Side-chain changes in a nanobody against a bacterial GRAM domain-containing protein

The target is a bacterial GRAM domain-containing protein, possibly just one domain of it: MIHLTHGEDILKEGVANLQKSVETVGGKLYLTNQRLVFRAHALNVQGGVTEIPLAQVCKLTKCWTKLFGVIPLYPNSLAISTHDNAVFRFVLFGRDSWRAAIAERIGTRA

The starting binder is a nanobody (VHH) of 124 residues: EVQLVESGGGLVQPGGSLRLSCAASGFTGVFLASSWVRQAPGKGLEWIGRIDNRGNTNYNPSLESLVTISRDNSKNTLYLQMNSLRAEDTATYYCARLTLTRDYGGYYLFMIVWGQGTTVTVSS

Computed backbone of the complex, before any changes:
Amino acid sequence: MIHLTHGEDILKEGVANLQKSVETVGGKLYLTNQRLVFRAHALNVQGGVTEIPLAQVCKLTKCWTKLFGVIPLYPNSLAISTHDNAVFRFVLFGRDSWRAAIAERIGTRA
Amino acid sequence: EVQLVESGGGLVQPGGSLRLSCAASGFTGVFLASSWVRQAPGKGLEWIGRIDNRGNTNYNPSLESLVTISRDNSKNTLYLQMNSLRAEDTATYYCARLTLTRDYGGYYLFMIVWGQGTTVTVSS
Repeated sequence: MIHLTHGEDILKEGVANLQKSVETVGGKLYLTNQRLVFRAHALNVQGGVTEIPLAQVCKLTKCWTKLFGVIPLYPNSLAISTHDNAVFRFVLFGRDSWRAAIAERIGTRA
Repeated sequence: EVQLVESGGGLVQPGGSLRLSCAASGFTGVFLASSWVRQAPGKGLEWIGRIDNRGNTNYNPSLESLVTISRDNSKNTLYLQMNSLRAEDTATYYCARLTLTRDYGGYYLFMIVWGQGTTVTVSS
């Protein structure tokens, strides 16, 4: 579970893997009315929370899960781009549902 | 631990054909998709094609007429058939796979695995 602030509600949650480079980190992705939160579930990972305020999200791109960023494997990733040029790639079940839910909260019609 | 081992490489004459294999061991999950990739000496990685868990294939358009990817699920083995080989097809050939498995805690994990490669040399 994640710690919610006053007035914050969880709108969607599910199993997700965060991909950085060639490694994937298993965990859960939460969408609230304020932010996206990824919480890694490995017991030995202490810095396993990644937060993306919805106000920082500028682009949602469906993409392929790739090896070394260039070798396409399977079309089940969602890339979340932020205004500070960070990109968070999540490997997901039901990525169309996730994209739609996030887009609704940030006011972007995809 | 999941291991992928490519085999079937070697020396072949121009115009020849060769079938490469990629065998998986130590695997208890599901392969969602598999790709073949090659690296010629002094060059970057070149994607050859992929096959998914339903049997759908996609190929690099520049290689589509020369290659066929298939699999034998009963043996957990991926194949690359190559025809009309030329010197430019000399490379190390790798298989890569996306798997869906479970980590120690029982949670779903999408894992990328790739092998050490098999070398094909096309020369007279």

The site has two parts. A largely hydrophobic stretch of the target, from Trp64 to Tyr74, meets the nanobody's framework and all three of its binding loops, CDR1, CDR2 and CDR3. A second patch, including target Val15, Asn17, His41 and Val91 to Phe93, meets CDR3. Residues are numbered sequentially along each chain, without an antibody numbering scheme, and every change is made in the binder. All structures and outcomes here are computed, not measured in an experiment.

What happens with glycine in place of Ala33, in CDR1? The variant ranks higher than the starting design, and Gly33 is carried forward. Alanine rests against target Tyr74, whereas glycine only grazes target Leu73 and Tyr74. Losing a methyl group may let the neighbouring residues settle better against this stretch, though the contacts alone do not explain the gain.

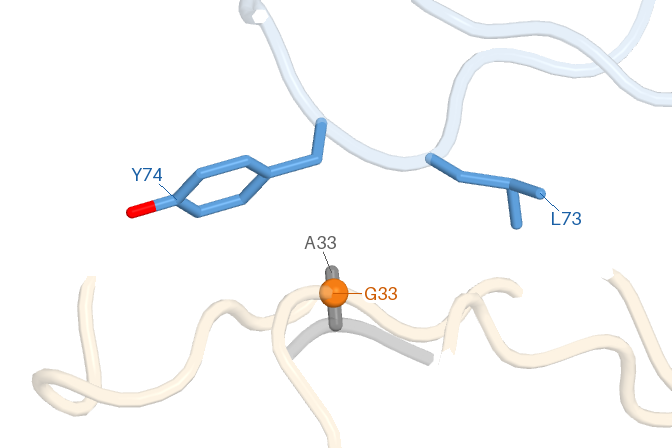
Glycine in place of binder Ala33 beside target Leu73 and Tyr74, with old side chains gray, new ones orange and target residues blue in the close-ups. The close-ups each come from a single predicted structure, whose polar contacts are dashed; the description keeps to bonds found in a majority of the models.

How does phenylalanine in place of Leu109, in CDR3, fare? It ranks lower than the best design so far, so leucine stays. Leucine lightly touches target Asn17 and Gly26, and phenylalanine adds only a faint contact with target Val15. The ring seems to bring bulk without finding a surface to lie against.

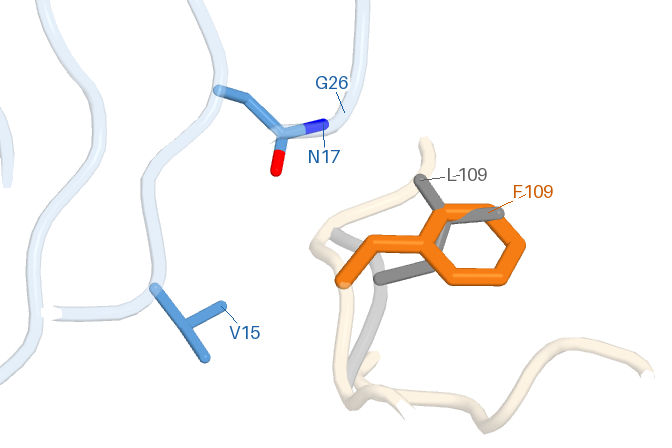
Phenylalanine in place of binder Leu109, with target Val15, Asn17 and Gly26.

What about phenylalanine in place of Gly33 in CDR1, together with methionine in place of Phe110 in CDR3? The pair ranks far lower and is dropped. Phe110 had nestled against target Asn17, Val91, Leu92 and Phe93, but this variant cannot be placed reliably on the target. Crowding at position 33, loss of the flat ring at 110, or both could be responsible.

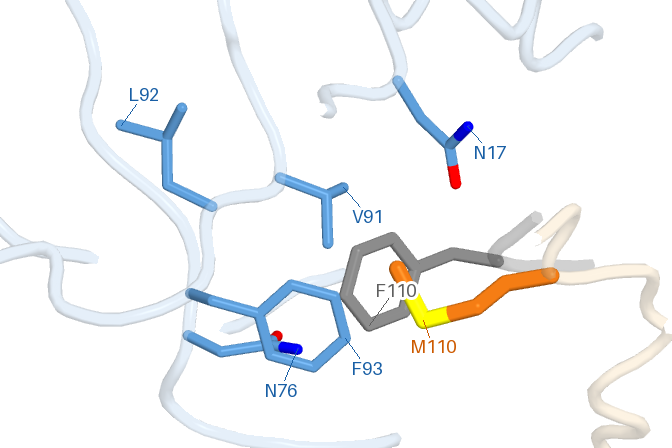
Methionine in place of binder Phe110, with target Asn17, Asn76, Val91, Leu92 and Phe93.

Where does a variant land with valine in place of Gly33 and, in CDR3, leucine in place of Ile112? It ranks far lower, and neither change is kept. Ile112 had lain against target Thr65, Leu67 and Leu73, and no dependable model of the new complex emerges. Leucine is similarly hydrophobic but branches differently, while valine adds bulk near target Leu73 and Tyr74, so shape may be the problem at either position.

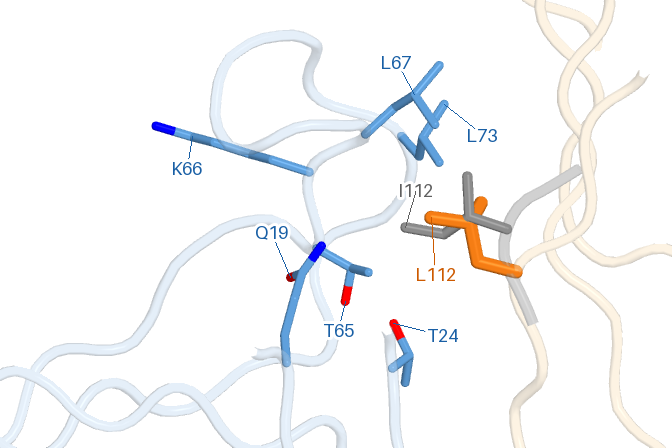
Leucine in place of binder Ile112, with target residues including Thr65, Leu67 and Leu73.

What follows when CDR3 takes tyrosine in place of Ala96, leucine in place of Arg97 and asparagine in place of Asp103? The result ranks far lower and is set aside. Beforehand, Ala96 and Arg97 both skim target Leu73, and Asp103 hydrogen-bonds to target His41. The variant adds a large ring and removes two charges, but its position on the target is too uncertain to show which matters.

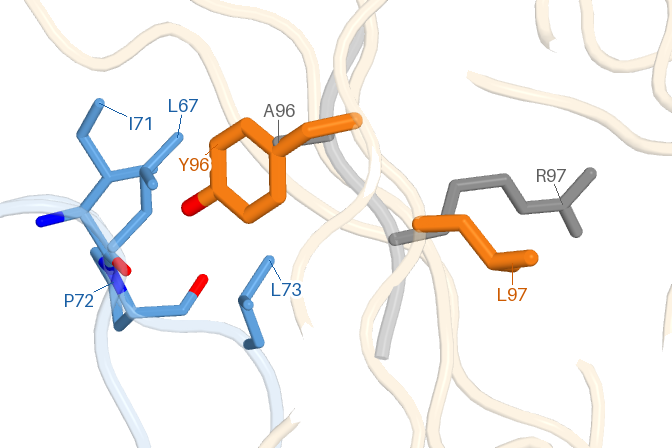
Tyrosine and leucine in place of binder Ala96 and Arg97, laid onto the earlier design's pose beside target Leu67, Ile71, Pro72 and Leu73.

How does CDR3 respond to valine in place of Thr101, serine in place of Tyr104 and valine in place of Ile112? This variant also ranks far lower and is discarded. Positions 101 and 104 make no consistent target contact before or after. The shorter Val112 still reaches target Leu67 and Leu73 but loses Thr65. Looser packing may contribute, as may an effect of the other two changes on the loop's shape.

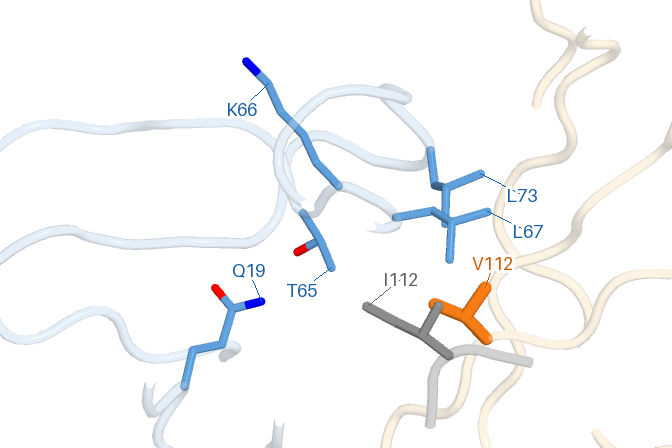
Valine in place of binder Ile112, with target residues including Thr65, Leu67 and Leu73.

What comes of leucine in place of both Gly33 and Asp103? The variant ranks far lower, so the best design so far stands. No reliable arrangement of the two proteins is found. A leucine side chain cannot make aspartate's hydrogen bond to target His41, and at position 33 it needs far more room than glycine. Three larger residues at 33 have now fared badly, suggesting a tight space, although each came with another change.

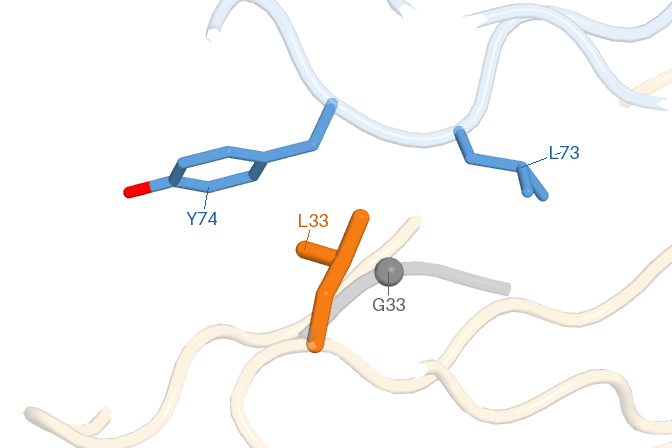
Leucine in place of binder Gly33, with target Leu73 and Tyr74.

What does glutamine in place of Phe110 do on its own? It ranks far lower, and phenylalanine is retained. Phe110 sits against target Asn17, Val91, Leu92 and Phe93, with its backbone hydrogen-bonded to Asn17. Of these partners glutamine keeps only Val91, and it instead bonds to target Thr24 through its backbone and Asn76 through its side chain. The polar bonds apparently cannot make up for an aromatic ring on this mostly hydrophobic patch.

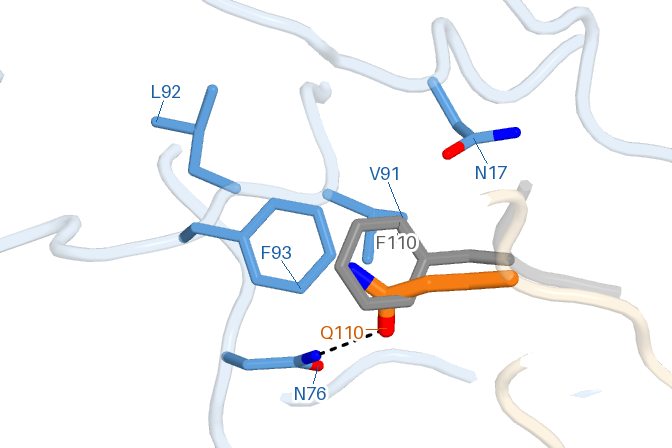
Glutamine in place of binder Phe110, with target Asn17, Asn76, Val91, Leu92 and Phe93.

What about tyrosine in place of Leu100 with asparagine in place of Tyr107, both in CDR3? Together they rank higher, and both are carried forward. Tyr100 meets target Phe93 as leucine did, now offering an aromatic partner. Tyr107 had no stable target contact in the preceding best design, whereas Asn107 lies against target His41, and the backbone of binder Tyr108 gains a hydrogen bond to that histidine. Either change could account for the improvement.

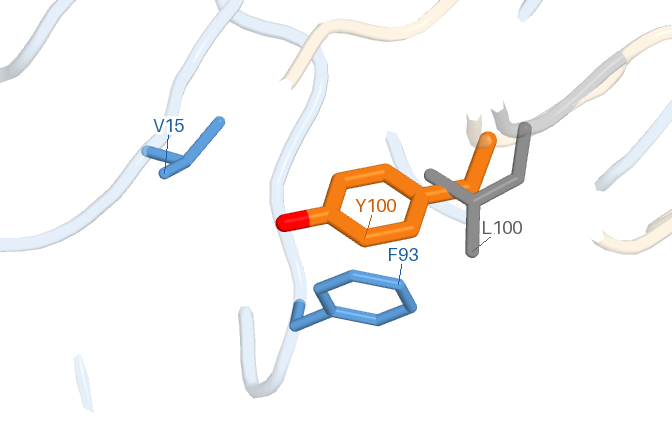
Tyrosine in place of binder Leu100, with target Val15 and Phe93.

How does tyrosine in place of Ser35 in CDR1 fare alongside serine in place of Asn107? The combination ranks far lower and is not kept. Ser35 had hydrogen-bonded to the backbone of target Pro72, and Asn107 had leaned on target His41. The variant yields no trustworthy model of the complex. Tyrosine may be too long for a spot where serine reaches the target's backbone, but its effect is not isolated.

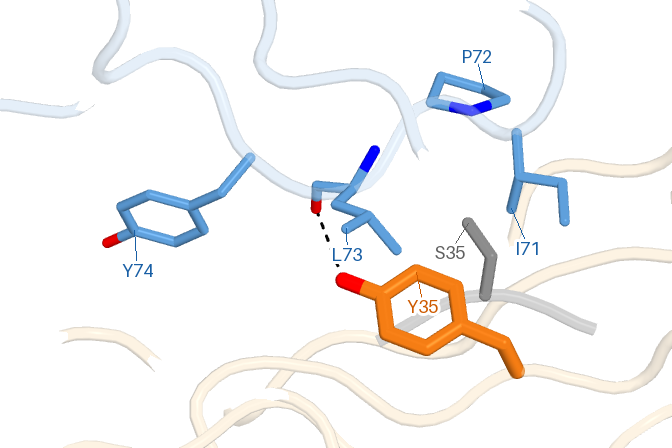
Tyrosine in place of binder Ser35, with target Ile71, Pro72, Leu73 and Tyr74.

What happens with aspartate in place of Asn53 in CDR2 and isoleucine in place of Thr101 in CDR3? The variant ranks lower and is dropped. Asn53 only brushes target Tyr74, while aspartate presses against it and forms a hydrogen bond. Position 101 has no lasting target contact with either side chain. The contacts do not explain the decline, and an extra hydrogen bond clearly does not guarantee a higher rank.

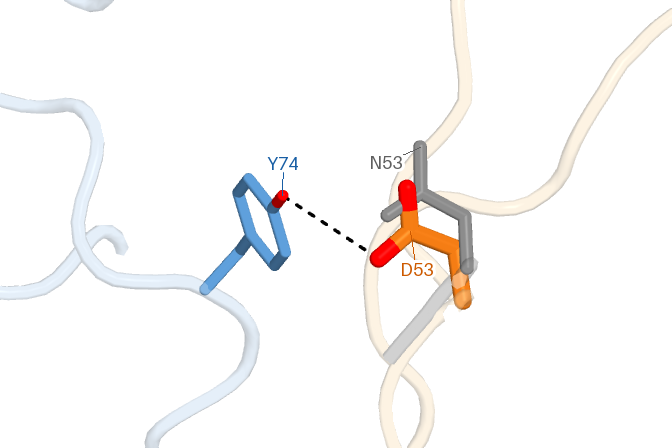
Aspartate in place of binder Asn53, with target Tyr74.

What is the effect of serine in place of Asp52 in CDR2, with threonine in place of Gly105 and leucine in place of Tyr108 in CDR3? The rank is about the same, and the changes are not adopted. Serine keeps aspartate's contact with target Tyr74, and position 105 still has no steady partner. Leu108 preserves the hydrogen bond to target His41, presumably because that bond comes from the binder's backbone.

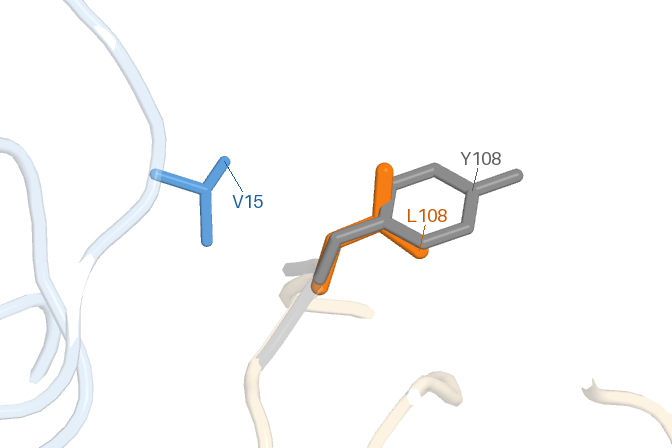
Leucine in place of binder Tyr108, with target Val15.

And aspartate in place of Asn53, this time with serine in place of Gly105 and glutamine in place of Tyr108? This variant ranks higher and becomes the best design so far. Asp53 again turns a faint touch on target Tyr74 into close contact and a hydrogen bond, and a carboxylate is a natural partner for a tyrosine hydroxyl. Ser105 gains no regular contact, while Gln108 keeps the backbone bond to target His41. Asp53 is a plausible contributor, which would cast suspicion on Ile101 in the earlier pairing, but neither is tested alone.

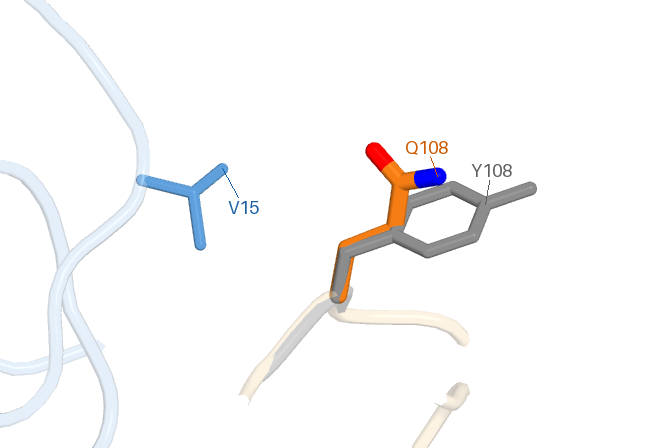
Glutamine in place of binder Tyr108, with target Val15.

Where does the design stand with tyrosine in place of Asn107, threonine in place of Leu109 and valine in place of Ile112? It ranks lower, so all three are undone. Tyr107 still meets target His41, but binder Gln108 loses its backbone bond to that residue. Thr109 trades leucine's packing against target Gly26 for a hydrogen bond to target Asn17, and Val112 keeps target Leu67 and Leu73. The lost bond or the smaller side chains may be the cost.

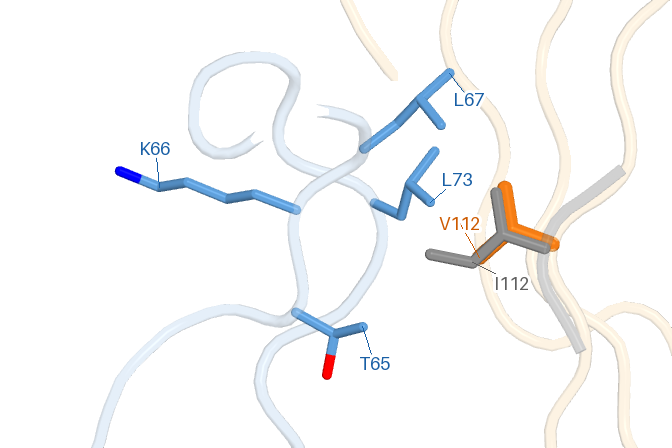
Valine in place of binder Ile112, with target Thr65, Lys66, Leu67 and Leu73.

What does aspartate in place of Asn58, in CDR2, do? It leaves the rank essentially unchanged, and asparagine stays. Neither residue holds a contact with the target. Elsewhere, binder Gln108 gains packing against target Val15, while binder Arg50 loses its hydrogen bond to the backbone of target Leu73. These shifts may offset each other.

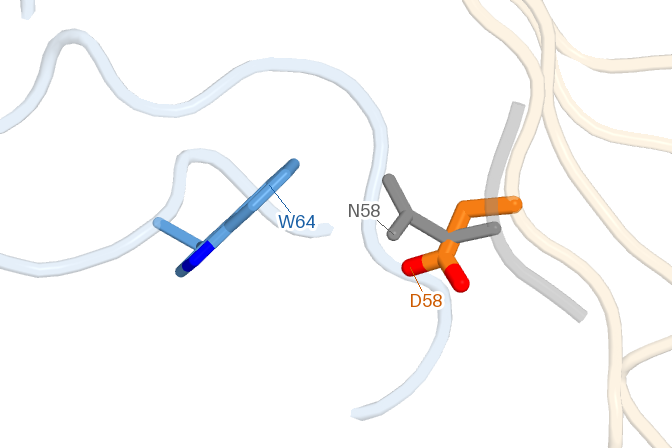
Aspartate in place of binder Asn58, with target Trp64.

How about leucine in place of Thr99 and tyrosine in place of Gln108, both in CDR3? The variant ranks about level with the best design so far and is not carried forward. Neither residue at 99 engages the target consistently. Tyr108 keeps the backbone bond to target His41 and adds contact with target Val15, again suggesting that the side chain at 108 has some freedom.

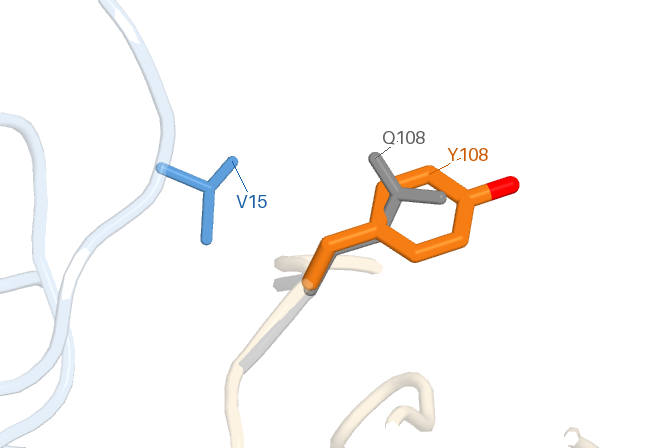
Tyrosine in place of binder Gln108, with target Val15.

What follows from methionine in place of Arg50 in CDR2, with tyrosine in place of Leu98 and leucine in place of Asn107 in CDR3? The variant ranks far lower and is rejected. Met50 keeps target Trp64 but loses arginine's bond to the backbone of target Leu73. Tyr98 bonds to that backbone instead but gives up target Thr65, and Leu107 hardly reaches target His41.

The nanobody also shifts on the target. Binder Tyr100 gains hydrogen bonds to target Asn76 and the backbone of Leu92, a residue that binder Leu109 now touches too. Meanwhile binder Ser35 loses its bond to target Pro72, and target Tyr74 loses its packing with binder Asp52 and its bond with Asp53. The new contacts appear to be a poor exchange, though no single change can be blamed.

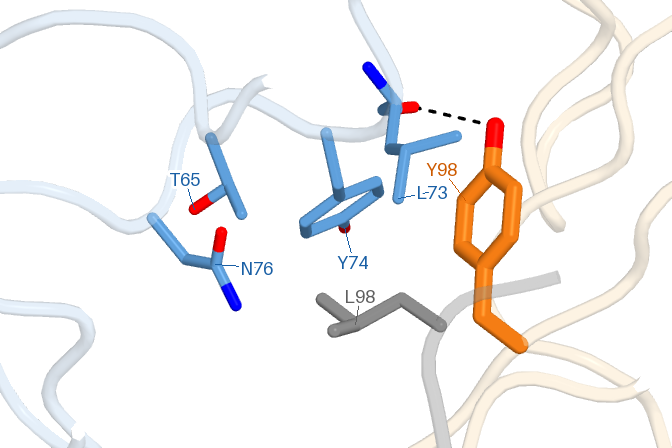
Tyrosine in place of binder Leu98, with target Thr65, Leu73, Tyr74 and Asn76.

What happens with isoleucine in place of Val30, in CDR1? The variant ranks much the same, and valine remains. Neither side chain makes a persistent target contact, so the extra carbon probably has little to act on.

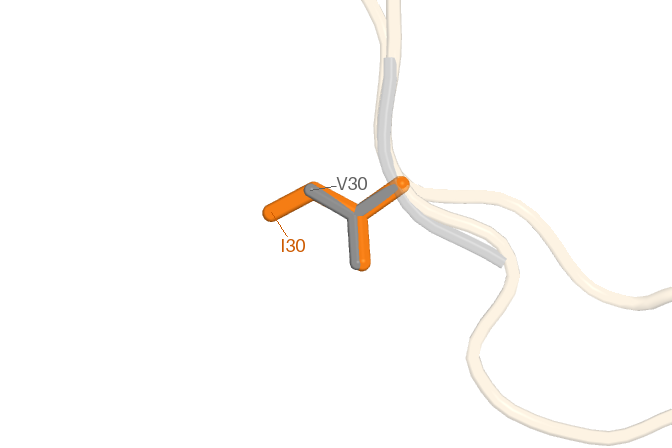
Isoleucine in place of binder Val30, with no target residue near enough to be drawn.

The best design overall carries Gly33, Asp53, Tyr100, Ser105, Asn107 and Gln108. It ranks far higher than the start, and its interface is predicted with confidence, although whether it really binds is unknown.

Its sequence is: EVQLVESGGGLVQPGGSLRLSCAASGFTGVFLGSSWVRQAPGKGLEWIGRIDDRGNTNYNPSLESLVTISRDNSKNTLYLQMNSLRAEDTATYYCARLTYTRDYSGNQLFMIVWGQGTTVTVSS

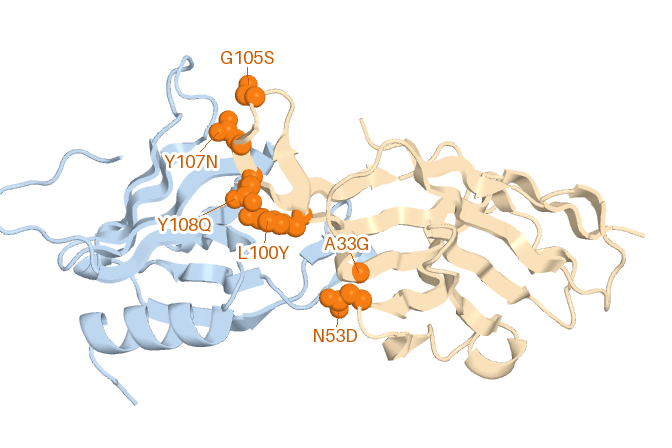
The whole final complex, with the target pale blue, the binder pale orange and the side chains that differ from the start as orange spheres.

Along the target's hydrophobic stretch, the predictions favor nonpolar binder side chains: Leu98 and Ile112 around target Leu73, Leu32 on target Tyr74, and framework Val37, Leu45, Trp47 and Trp114 over target Leu67, Phe68, Ile71 and Pro72. They favor glycine at binder position 33, close to target Leu73 and Tyr74. Polar anchors complete this side of the best design, with binder Ser35 and Arg50 bonding to the target's backbone and binder Asp53 to target Tyr74.

On the second patch, the clearest preference is for the ring of binder Phe110 against target Val91, Leu92 and Phe93. Binder Tyr100 and Asn107 are favored as a pair, meeting target Phe93 and His41 respectively. Binder position 108 reaches that histidine through its backbone and seems to accept several side chains.

The predictions argue against glutamine at binder position 110 and phenylalanine at 109. Less certainly, because the changes came in groups, they argue against added bulk at 33, 35, 96 or 98 and against replacing Arg50, Thr101, Asp103 or Ile112. New hydrogen bonds are not favored where they come at the expense of established packing.